Designing a nanobody against the endoribonuclease YbeY

The binding site considered here, on the endoribonuclease YbeY from Clostridia, poses a problem of mixed chemistry. Hydrophobic side chains on its strands, loops and a helix lie among acidic and a few basic residues. A binder must cover the nonpolar surface without burying charged or polar groups that have no partner. All the structures and binding outcomes described here come from computation, and none has been measured.

The target sequence is: MEIFIENIQDKIEITDEILELMEKAIKMCLEHEKFEYPYEVSIILTDNEKIREINYEQRNIDKPTDVLSFPIVDMYDGVIKSSQGDFDLDEGRIILGDILISMEKAKEQSMEYGHSFERELIFLLTHGVFHLLGYDHDTPEREKKMFEKQEAILKSLNLERN

The starting nanobody is: QVQLVESGGGLVQAGGSLRLSCAASGFIFDINLMAWYRQAPGKEREWVAAIGVVSGRTRYADSVKGRFTISRDNAKNTVYLQMNSLKPEDTAVYYCNVRKLGPSGRIVDYWGQGTQVTVSA

In silico complex, binder last:
Amino acid sequence: MEIFIENIQDKIEITDEILELMEKAIKMCLEHEKFEYPYEVSIILTDNEKIREINYEQRNIDKPTDVLSFPIVDMYDGVIKSSQGDFDLDEGRIILGDILISMEKAKEQSMEYGHSFERELIFLLTHGVFHLLGYDHDTPEREKKMFEKQEAILKSLNLERN
Amino acid sequence: QVQLVESGGGLVQAGGSLRLSCAASGFIFDINLMAWYRQAPGKEREWVAAIGVVSGRTRYADSVKGRFTISRDNAKNTVYLQMNSLKPEDTAVYYCNVRKLGPSGRIVDYWGQGTQVTVSA
């Protein structure tokens, strides 16, 4: 498995401890979903300006958002719906997709909600990962399921809400 | 509407070089992973190379590592495949690919019509 984290912003300092926490969180999401395939996922750490541009281009919404997900494998509620040809992009690894996180939005939201930056960052990251795995919050039932999965990961990392 | 148009294929002797181009339109090019695949007669389509979004991180199939180079020009919405030290086993139709959410909300592969590469011994 390969996890790629690329920092393209200079507003929020990125420490090795944060990078290790992000990698651990991603691995835990895939393990809890019993995802049995070798995988690759890319995380792009950006700022409000860049994510606003992308959000406008992708969704016609001209404002920053906290996280955007760009899945490559067709997934539904943790189940792969794509054919086998979709798996063989690099030595049999499944490229799940890309997750863009605004580090500025994560910081703003942590301050607004009164919890740690690490908690907010990992919450947004796990949100992005479960979206790549085909989870969504388009119904109350799906929203509850997705939220419960995210909170289980945060609890395992000692990042629960207070 | 997503469109991918490959060009640059042709006949070349073993040891030669070709540069393929793929012009893309109808989607946000800069934020999508772009890839090349190929299909030889009687064989299944196989992945050749991919290039990432912001970093331009490149990935290659083992059979082409060190000989092929994928690149992108975001200003021209174009992805390239520079193929050096070509071998007869590289003979195939080469397809440009993007995989993204389609109108139905499901992941959809989009393909060009392909460009033929023929490498003579």
């Amino acid at each position: 498995m390969e996890i790629f984290i690329e920092n393209i912003q200079d507003k929020i300092e990125i420490t090795d401890e944060i990078l290790e926490l992000m990698e651990k969180a991603i691995k835990m999401c895939l393990e809890h979903e019993k995802f049995e395939y070798p995988y690759e996922v890319s995380i792009i750490l950006t700022d409000n300006e860049k994510i606003r541009e992308i959000n406008y281009e992708q969704r016609n919404i001209d404002k920053p958002t906290d996280v955007l997900s760009f899945p490559i494998v067709d997934m539904y509620d943790g189940v792969i719906k794509s054919s086998q040809g979709d798996f063989d992009l690099d030595e049999g690894r499944i490229i799940l997709g890309d997750i863009l996180i605004s580090m500025e939005k994560a910081k703003e939201q942590s301050m607004e909600y009164g919890h740690s930056f690490e908690r907010e960052l990992i919450f947004l990251l796990t949100h992005g990962v479960f979206h790549l795995l085909g989870y969504d919050h388009d119904t109350p039932e799906r929203e509850k399921k997705m939220f419960e999965k995210q909170e289980a990961i945060l609890k395992s990392l000692n990042l629960e809400r207070n | 509407q997503v469109q991918l148009v490959e060009s640059g294929g042709g006949l070349v002797q073993a040891g030669g070089s070709l540069r393929l181009s793929c012009a893309a339109s109808g989607f946000i090019f800069d934020i999508n992973l772009m890839a090349w695949y190929r299909q030889a007669p009687g064989k299944e389509r196989e992945w050749v190379a991919a290039i990432g979004v912001v970093s331009g991180r490149t990935r290659y199939a083992d059979s082409v590592k060190g000989r092929f180079t994928i690149s992108r020009d975001n200003a021209k919405n174009t992805v390239y495949l520079q193929m050096n030290s070509l071998k007869p086993e590289d003979t195939a139709v080469y397809y440009c690919n993007v995989r993204k959410l389609g109108p139905s909300g499901r992941i959809v592969d989009y393909w060009g019509q392909g460009t033929q590469v023929t490498v003579s011994a």

Residues are numbered sequentially along each chain, without an antibody numbering scheme. Replacements are always in the binder, and target residues are identified as such. Each round modifies the template, the best design so far, and is judged against it. At the outset, the binder's CDR1 lies by the target's helix, CDR2 meets its strands, and CDR3 follows its loop from P71 to D74.

1. With L33G and V54T, predicted binding moves sharply downward. In the template, L33 of CDR1 rests against target I72, and V54 of CDR2 against target I44. Glycine removes the first side chain, while threonine exchanges a methyl group of the second for a hydroxyl. The variant cannot be placed reliably on the target. A loss of hydrophobic contact is a plausible cause, though the two replacements cannot be assessed separately. The template is kept.

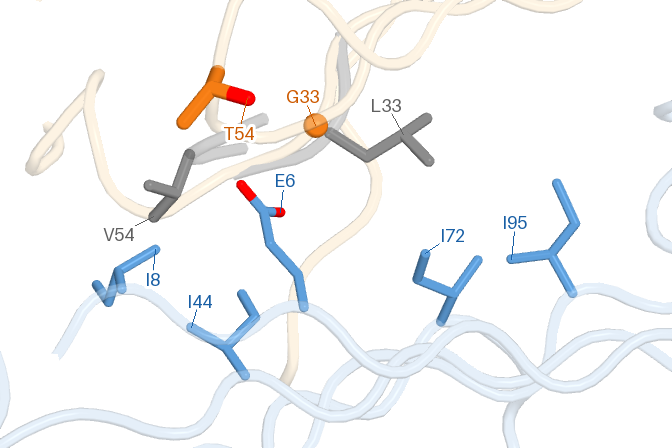
V54T and L33G near target I44 and I72, with the variant laid onto the earlier pose; old side chains are gray, new ones orange and target residues blue. In every panel, a dashed line is a polar contact in that particular model; the text counts only contacts that most of the models share.

2. I28L and I107R together are expected to weaken binding. I28 of CDR1 originally touches target E57, while I107 of CDR3 lies along the whole of target P71, I72, V73 and D74. No dependable binding geometry emerges for the variant. Arginine might seem suited to the aspartate, but the rest of that stretch is nonpolar, which makes I107R the likelier cause. Neither replacement is retained.

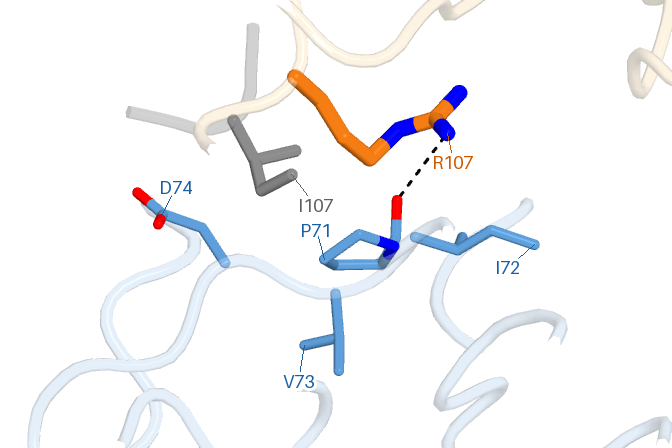
I107R beside target P71, I72, V73 and D74.

3. Swapping in R57Y, R99E and D109L leaves a much weaker binder in the prediction. In the template, R57 of CDR2 lies against target F4 and forms a salt bridge with target E40. R99 of CDR3 similarly combines contact with target I72 and a salt bridge to target D86, whereas D109 has no consistent partner. The variant's position is unresolved. Removing both ion pairs, and putting a carboxylate where it could face target D86, probably suits this acidic surface poorly. The template stands.

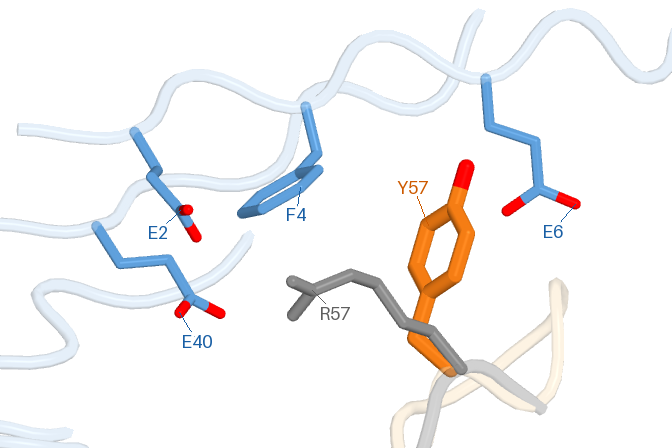
R57Y near target F4 and E40, with the variant superposed on the earlier pose.

4. The combination of I31H, V53R and S55H probably makes a worse binder, according to the model. I31 of CDR1 starts against target I54 and F70. In CDR2, V53 grazes target I44 and D98, and the backbone of S55 hydrogen-bonds to target E6. Each replacement is bulkier, and two put polar groups in place of aliphatic ones. Crowding or the burial of those groups may be responsible, but the modelled complex is too uncertain to tell. All three are set aside.

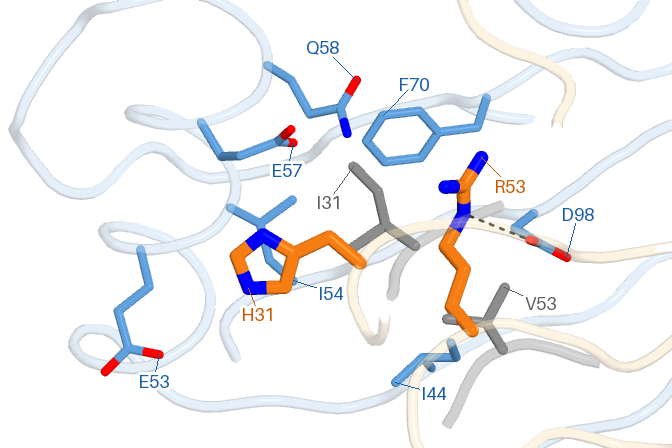
I31H and V53R among target I44, I54, F70 and D98.

5. For I31L with D109P, the direction of predicted binding is upward. The binder settles differently on the target, and residue 31 leaves target I54 and F70 for the helix residues E57 and Q58. P109 in CDR3 brushes target D86, while binder R99 loses its salt bridge to that residue. The contacts alone do not explain the gain. Proline may stiffen CDR3, and removing an acid may ease the approach to an acidic surface, but neither replacement is isolated. Both enter the template.

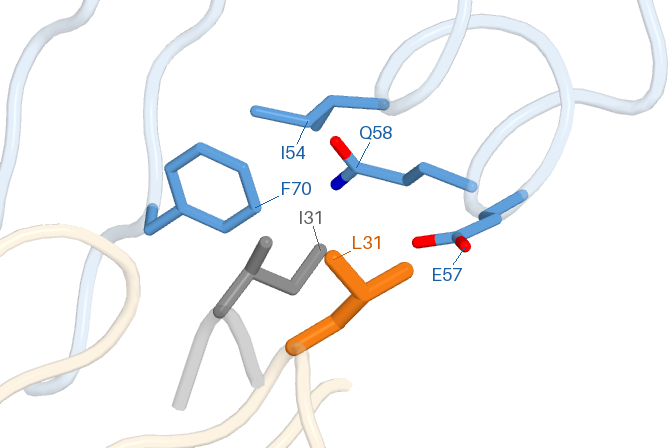
I31L with target I54, E57, Q58 and F70.

6. L31I, N32S and V54I are expected to reduce binding. Isoleucine at 31 regains target I54 and F70, keeping Q58 but losing E57. Position 32 of CDR1 has no lasting contact as either asparagine or serine. The binder's larger I54 reaches target E6 and S42 as well as I44. Broader contact thus brings no benefit, perhaps because the added methylene presses toward polar groups, although the cause cannot be assigned. The template is unchanged.

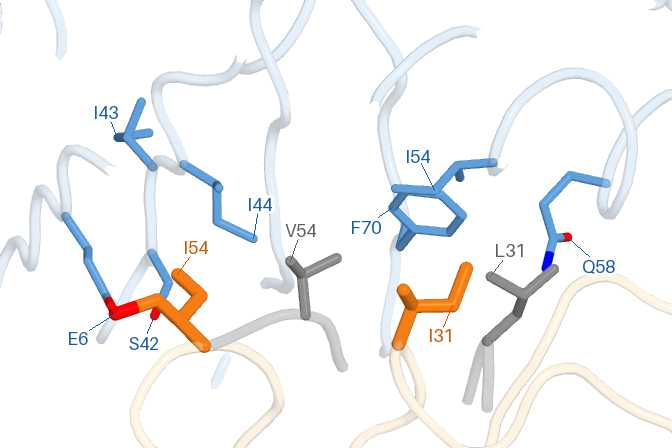
L31I and V54I with target E6, S42, I44, I54, Q58 and F70.

7. Introducing L31F and A50P gives a weaker predicted binder. F31 keeps target E57 and Q58 and extends to target I54 and F70, apparently a reasonable setting for an aromatic ring. However, P50 loses the light touch that A50 of CDR2 made with target I95, and binder I107 loses target V73. Proline lacks a backbone NH and may distort the strand leading into CDR2, so the decline need not arise from phenylalanine. The pair is discarded.

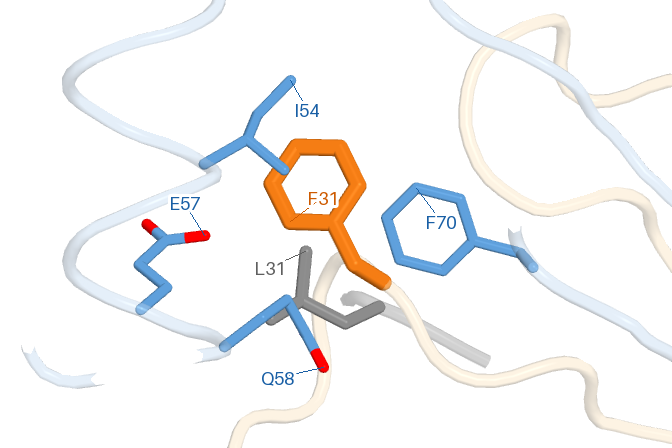
L31F beside target I54, E57, Q58 and F70.

8. L31D, A50M and R57Y probably yield a far worse binder in the computed comparison. No credible arrangement of the complex is found. Aspartate brings a negative charge to a position adjoining target E57, and methionine needs more room than the alanine near target I95. Tyrosine, as in round 3, cannot reproduce the salt bridge from R57 to target E40. Any of these could contribute, and the template is retained.

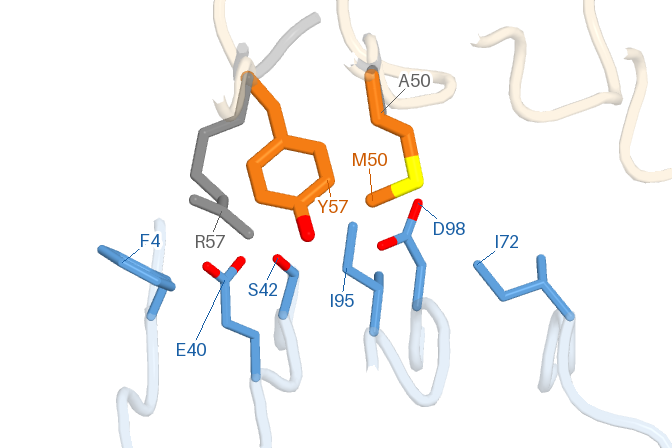
R57Y and A50M near target F4, E40 and I95, with the variant overlaid on the earlier pose.

9. R99T with I107V sends predicted binding downward. The template's R99 lies against target I72 and D86 and donates a hydrogen bond to the D86 backbone. The shorter T99 retains only target I72. V107, although smaller than isoleucine, still touches all four target residues from P71 to D74. The visible loss therefore points to the reach and hydrogen bonding of arginine, though valine may also fill its place less well. Neither is carried forward.

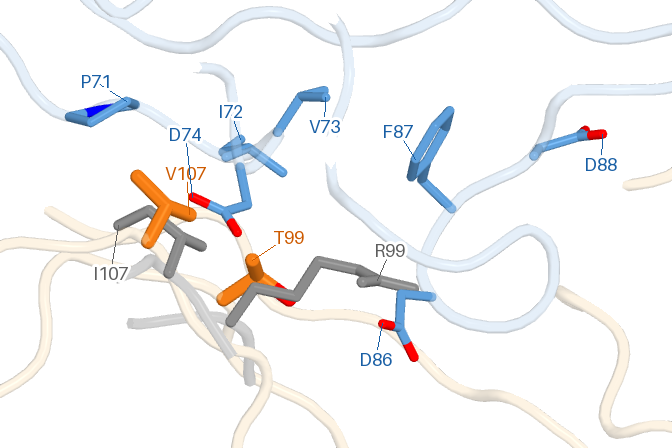
I107V and R99T with target P71 to D74 and D86 to D88.

10. L31R, R99F and I107Q are expected to weaken binding greatly. The model finds no trustworthy placement for this variant. Phenylalanine cannot supply the side-chain hydrogen bond from R99 to target D86, and glutamine brings an amide to the largely nonpolar target loop covered by I107. Arginine also adds length and charge where L31 meets target E57 and Q58. The individual costs are unknown, and the template stays.

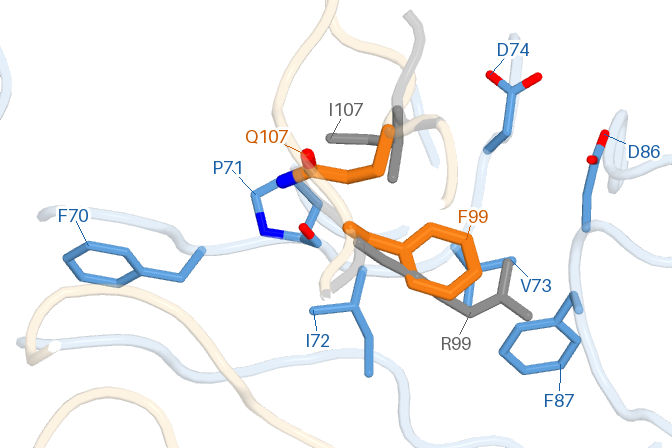
R99F and I107Q near target P71 to D74 and D86, with the variant laid onto the earlier pose.

11. Swapping in L33K and S55H produces a much weaker binder by prediction. In this template, L33 sits against target I72 and I95, and S55 hydrogen-bonds to target E6. Lysine would put a charge between two isoleucines, while histidine would put a ring where a small residue fits. Either mismatch could explain why the variant has no well-defined position on the target. Both are dropped.

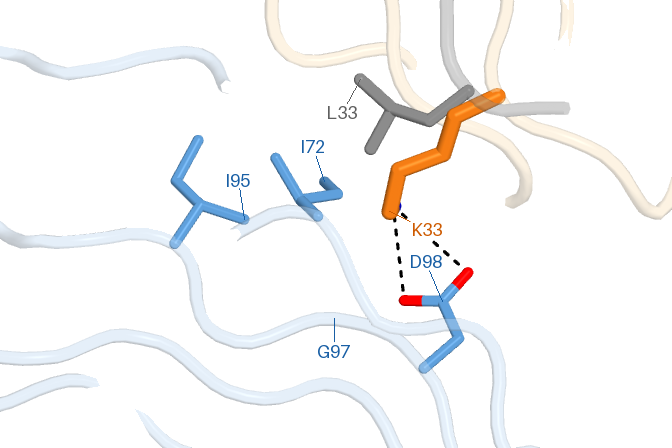
L33K with target I72, I95, G97 and D98.

12. F29S alone is predicted to make a far better binder. F29 of CDR1 has no persistent contact with the target, and S29 only skims target Q58, but the binder adopts a new orientation. Its D30 gains a salt bridge with target R59, and its N32 now lies against target F70 and hydrogen-bonds to the backbone of target P71. In exchange, L31 loses its close contact with target E57 and Q58, and R99 leaves target I72. The benefit appears to be indirect: removing the large ring may let CDR1 reshape and present its polar neighbours to the target. S29 joins the template.

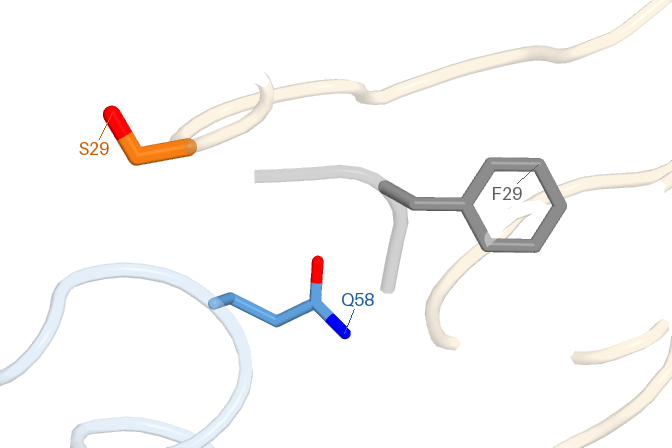
F29S near target Q58, with the old binder laid onto the new pose.

13. With D30Y, V54G and I107R, predicted binding falls steeply. Besides its salt bridge to target R59, the template's D30 makes a backbone-to-backbone hydrogen bond with target Q58. V54 now rests among target Q58, F70 and L100, and I107 adds a backbone hydrogen bond to target D74 to its loop contacts. The variant cannot be positioned with any certainty, plausibly because it gives up an ion pair and two hydrophobic side chains at once. The template is preserved.

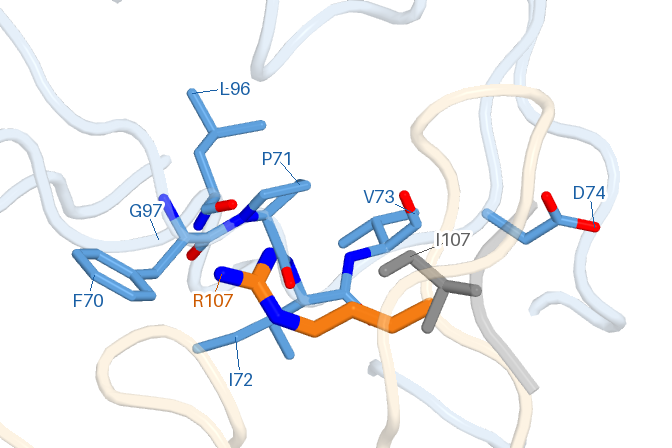
I107R beside target F70 to D74, with the variant superposed on the earlier pose.

14. L31I, N32S and L101R are expected to leave binding about as it is. Residue 31 still grazes target Q58 and now also F70. S32 preserves both the contact with target F70 and the hydrogen bond to the target P71 backbone, suggesting that a small hydroxyl can substitute for the amide. Residue 101 of CDR3 only brushes target P71, before and after. Binder V54 loses target Q58 and I107 loses its hydrogen bond to target D74, with no evident net cost. The template is not replaced.

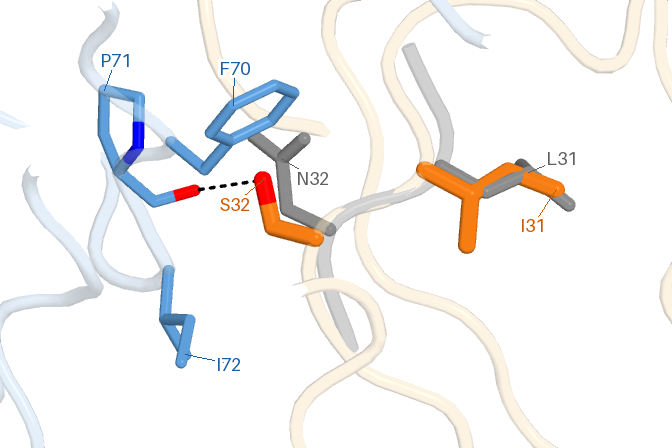
N32S and L31I with target F70, P71 and I72.

15. Swapping in L101R by itself leaves a roughly equal binder in the model. Arginine, like leucine, makes only marginal contact with target P71, so the position probably lies at a tolerant edge of the interface. The two losses at binder V54 and I107 recur, which links them to L101R. The similar outcome also suggests that L31I and N32S together were close to neutral in round 14. The template keeps L101.

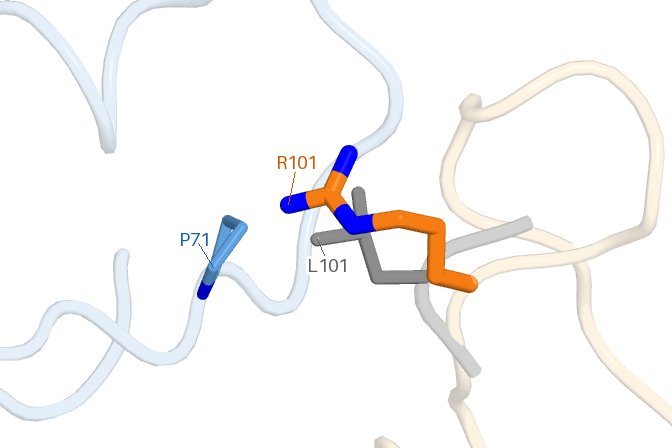
L101R beside target P71.

16. G52A, L101R and G102S probably give a better binder, as computed. In CDR2, A52 retains the slight contact of glycine with target D98 and adds one with target I72, while binder V54 gains target D98. R101 now sits more firmly against target P71. Position 102 of CDR3 remains without a regular partner. Because L101R was neutral alone, the gain probably involves one or both glycine replacements, which may restrict loop flexibility. All three pass into the template.

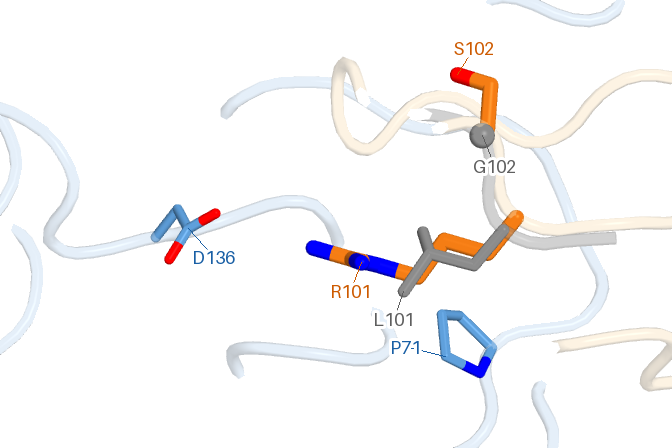
L101R and G102S with target P71 and D136.

17. For N32M, the predicted direction of binding is downward. Methionine keeps the contacts of asparagine with target F70 and P71 and adds target I72, but loses the hydrogen bond to the P71 backbone. A new hydrogen bond from binder R101 to the backbone of target S69 evidently does not compensate. Since serine kept the P71 bond in the neutral variant of round 14, hydrogen bonding here seems to matter more than added hydrophobic surface. N32 is retained.

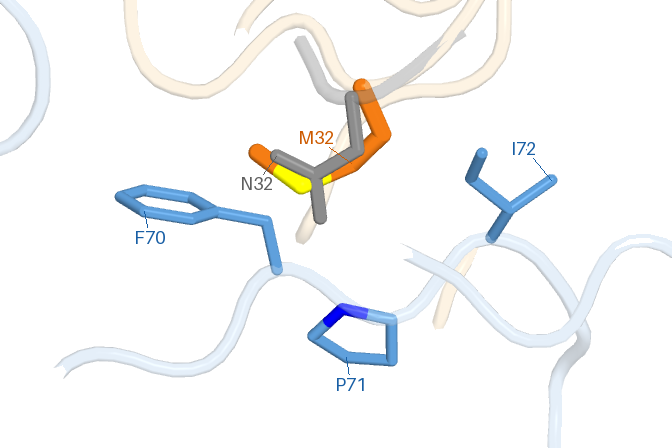
N32M with target F70, P71 and I72.

18. A52N and R99P are expected to weaken binding severely. The template's A52 lightly touches target I72 and D98, where a larger amide may not fit. Proline at 99 removes the hydrogen-bond donor that reaches the target D86 backbone and may also bend the base of CDR3. The variant has no reliably modelled binding mode, so these explanations remain inferences. The template is kept.

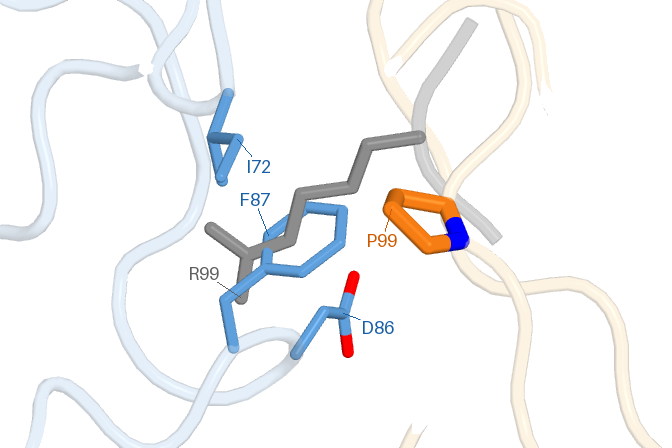
R99P near target I72, D86 and F87.

The best design overall is the template from round 16, which carries F29S, I31L, G52A, L101R, G102S and D109P. It is predicted to bind far better than the starting nanobody, and its interface is modelled with confidence.

Its sequence is: QVQLVESGGGLVQAGGSLRLSCAASGFISDLNLMAWYRQAPGKEREWVAAIAVVSGRTRYADSVKGRFTISRDNAKNTVYLQMNSLKPEDTAVYYCNVRKRSPSGRIVPYWGQGTQVTVSA

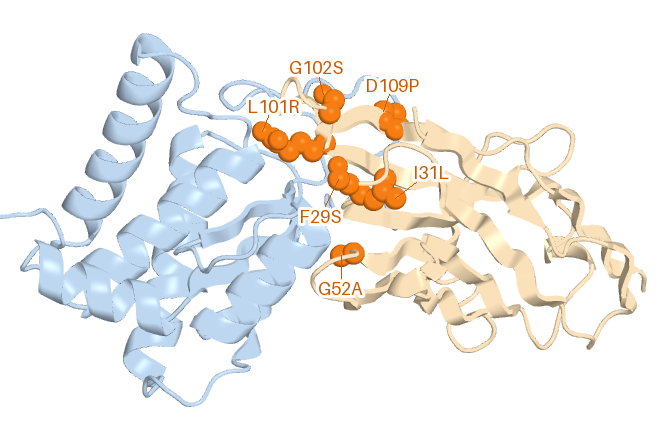
The whole final complex, with the target in pale blue, the binder in pale orange and the side chains that differ from the start as orange spheres.

For this target, the predictions favor aliphatic side chains over the nonpolar surface. Binder L33 covers target I72, V54 lies among target Q58, F70, D98 and L100, and I107 follows target P71 to D74. Around them, the favored groups are polar and have specific partners. Binder D30 pairs with target R59, binder R59 with target E40, and R106 with target D74. R57 rests on target F4 and hydrogen-bonds to target S42, S55 bonds to target D98, and R99 and framework Y37 bond to the target D86 backbone. The clearest single-replacement evidence favors serine over phenylalanine at binder position 29, and a hydrogen-bond donor for the target P71 backbone at position 32. Position 101 accepts either leucine or arginine.

The predictions argue against charged, polar or glycine replacements at binder positions 33, 54 and 107, against histidine at 55, and against removing the arginines at 57 and 99. These cautions are less certain because they rest on replacements made in combination. More generally, the predictions favor contacts that match the local chemistry over those that simply cover more of the target.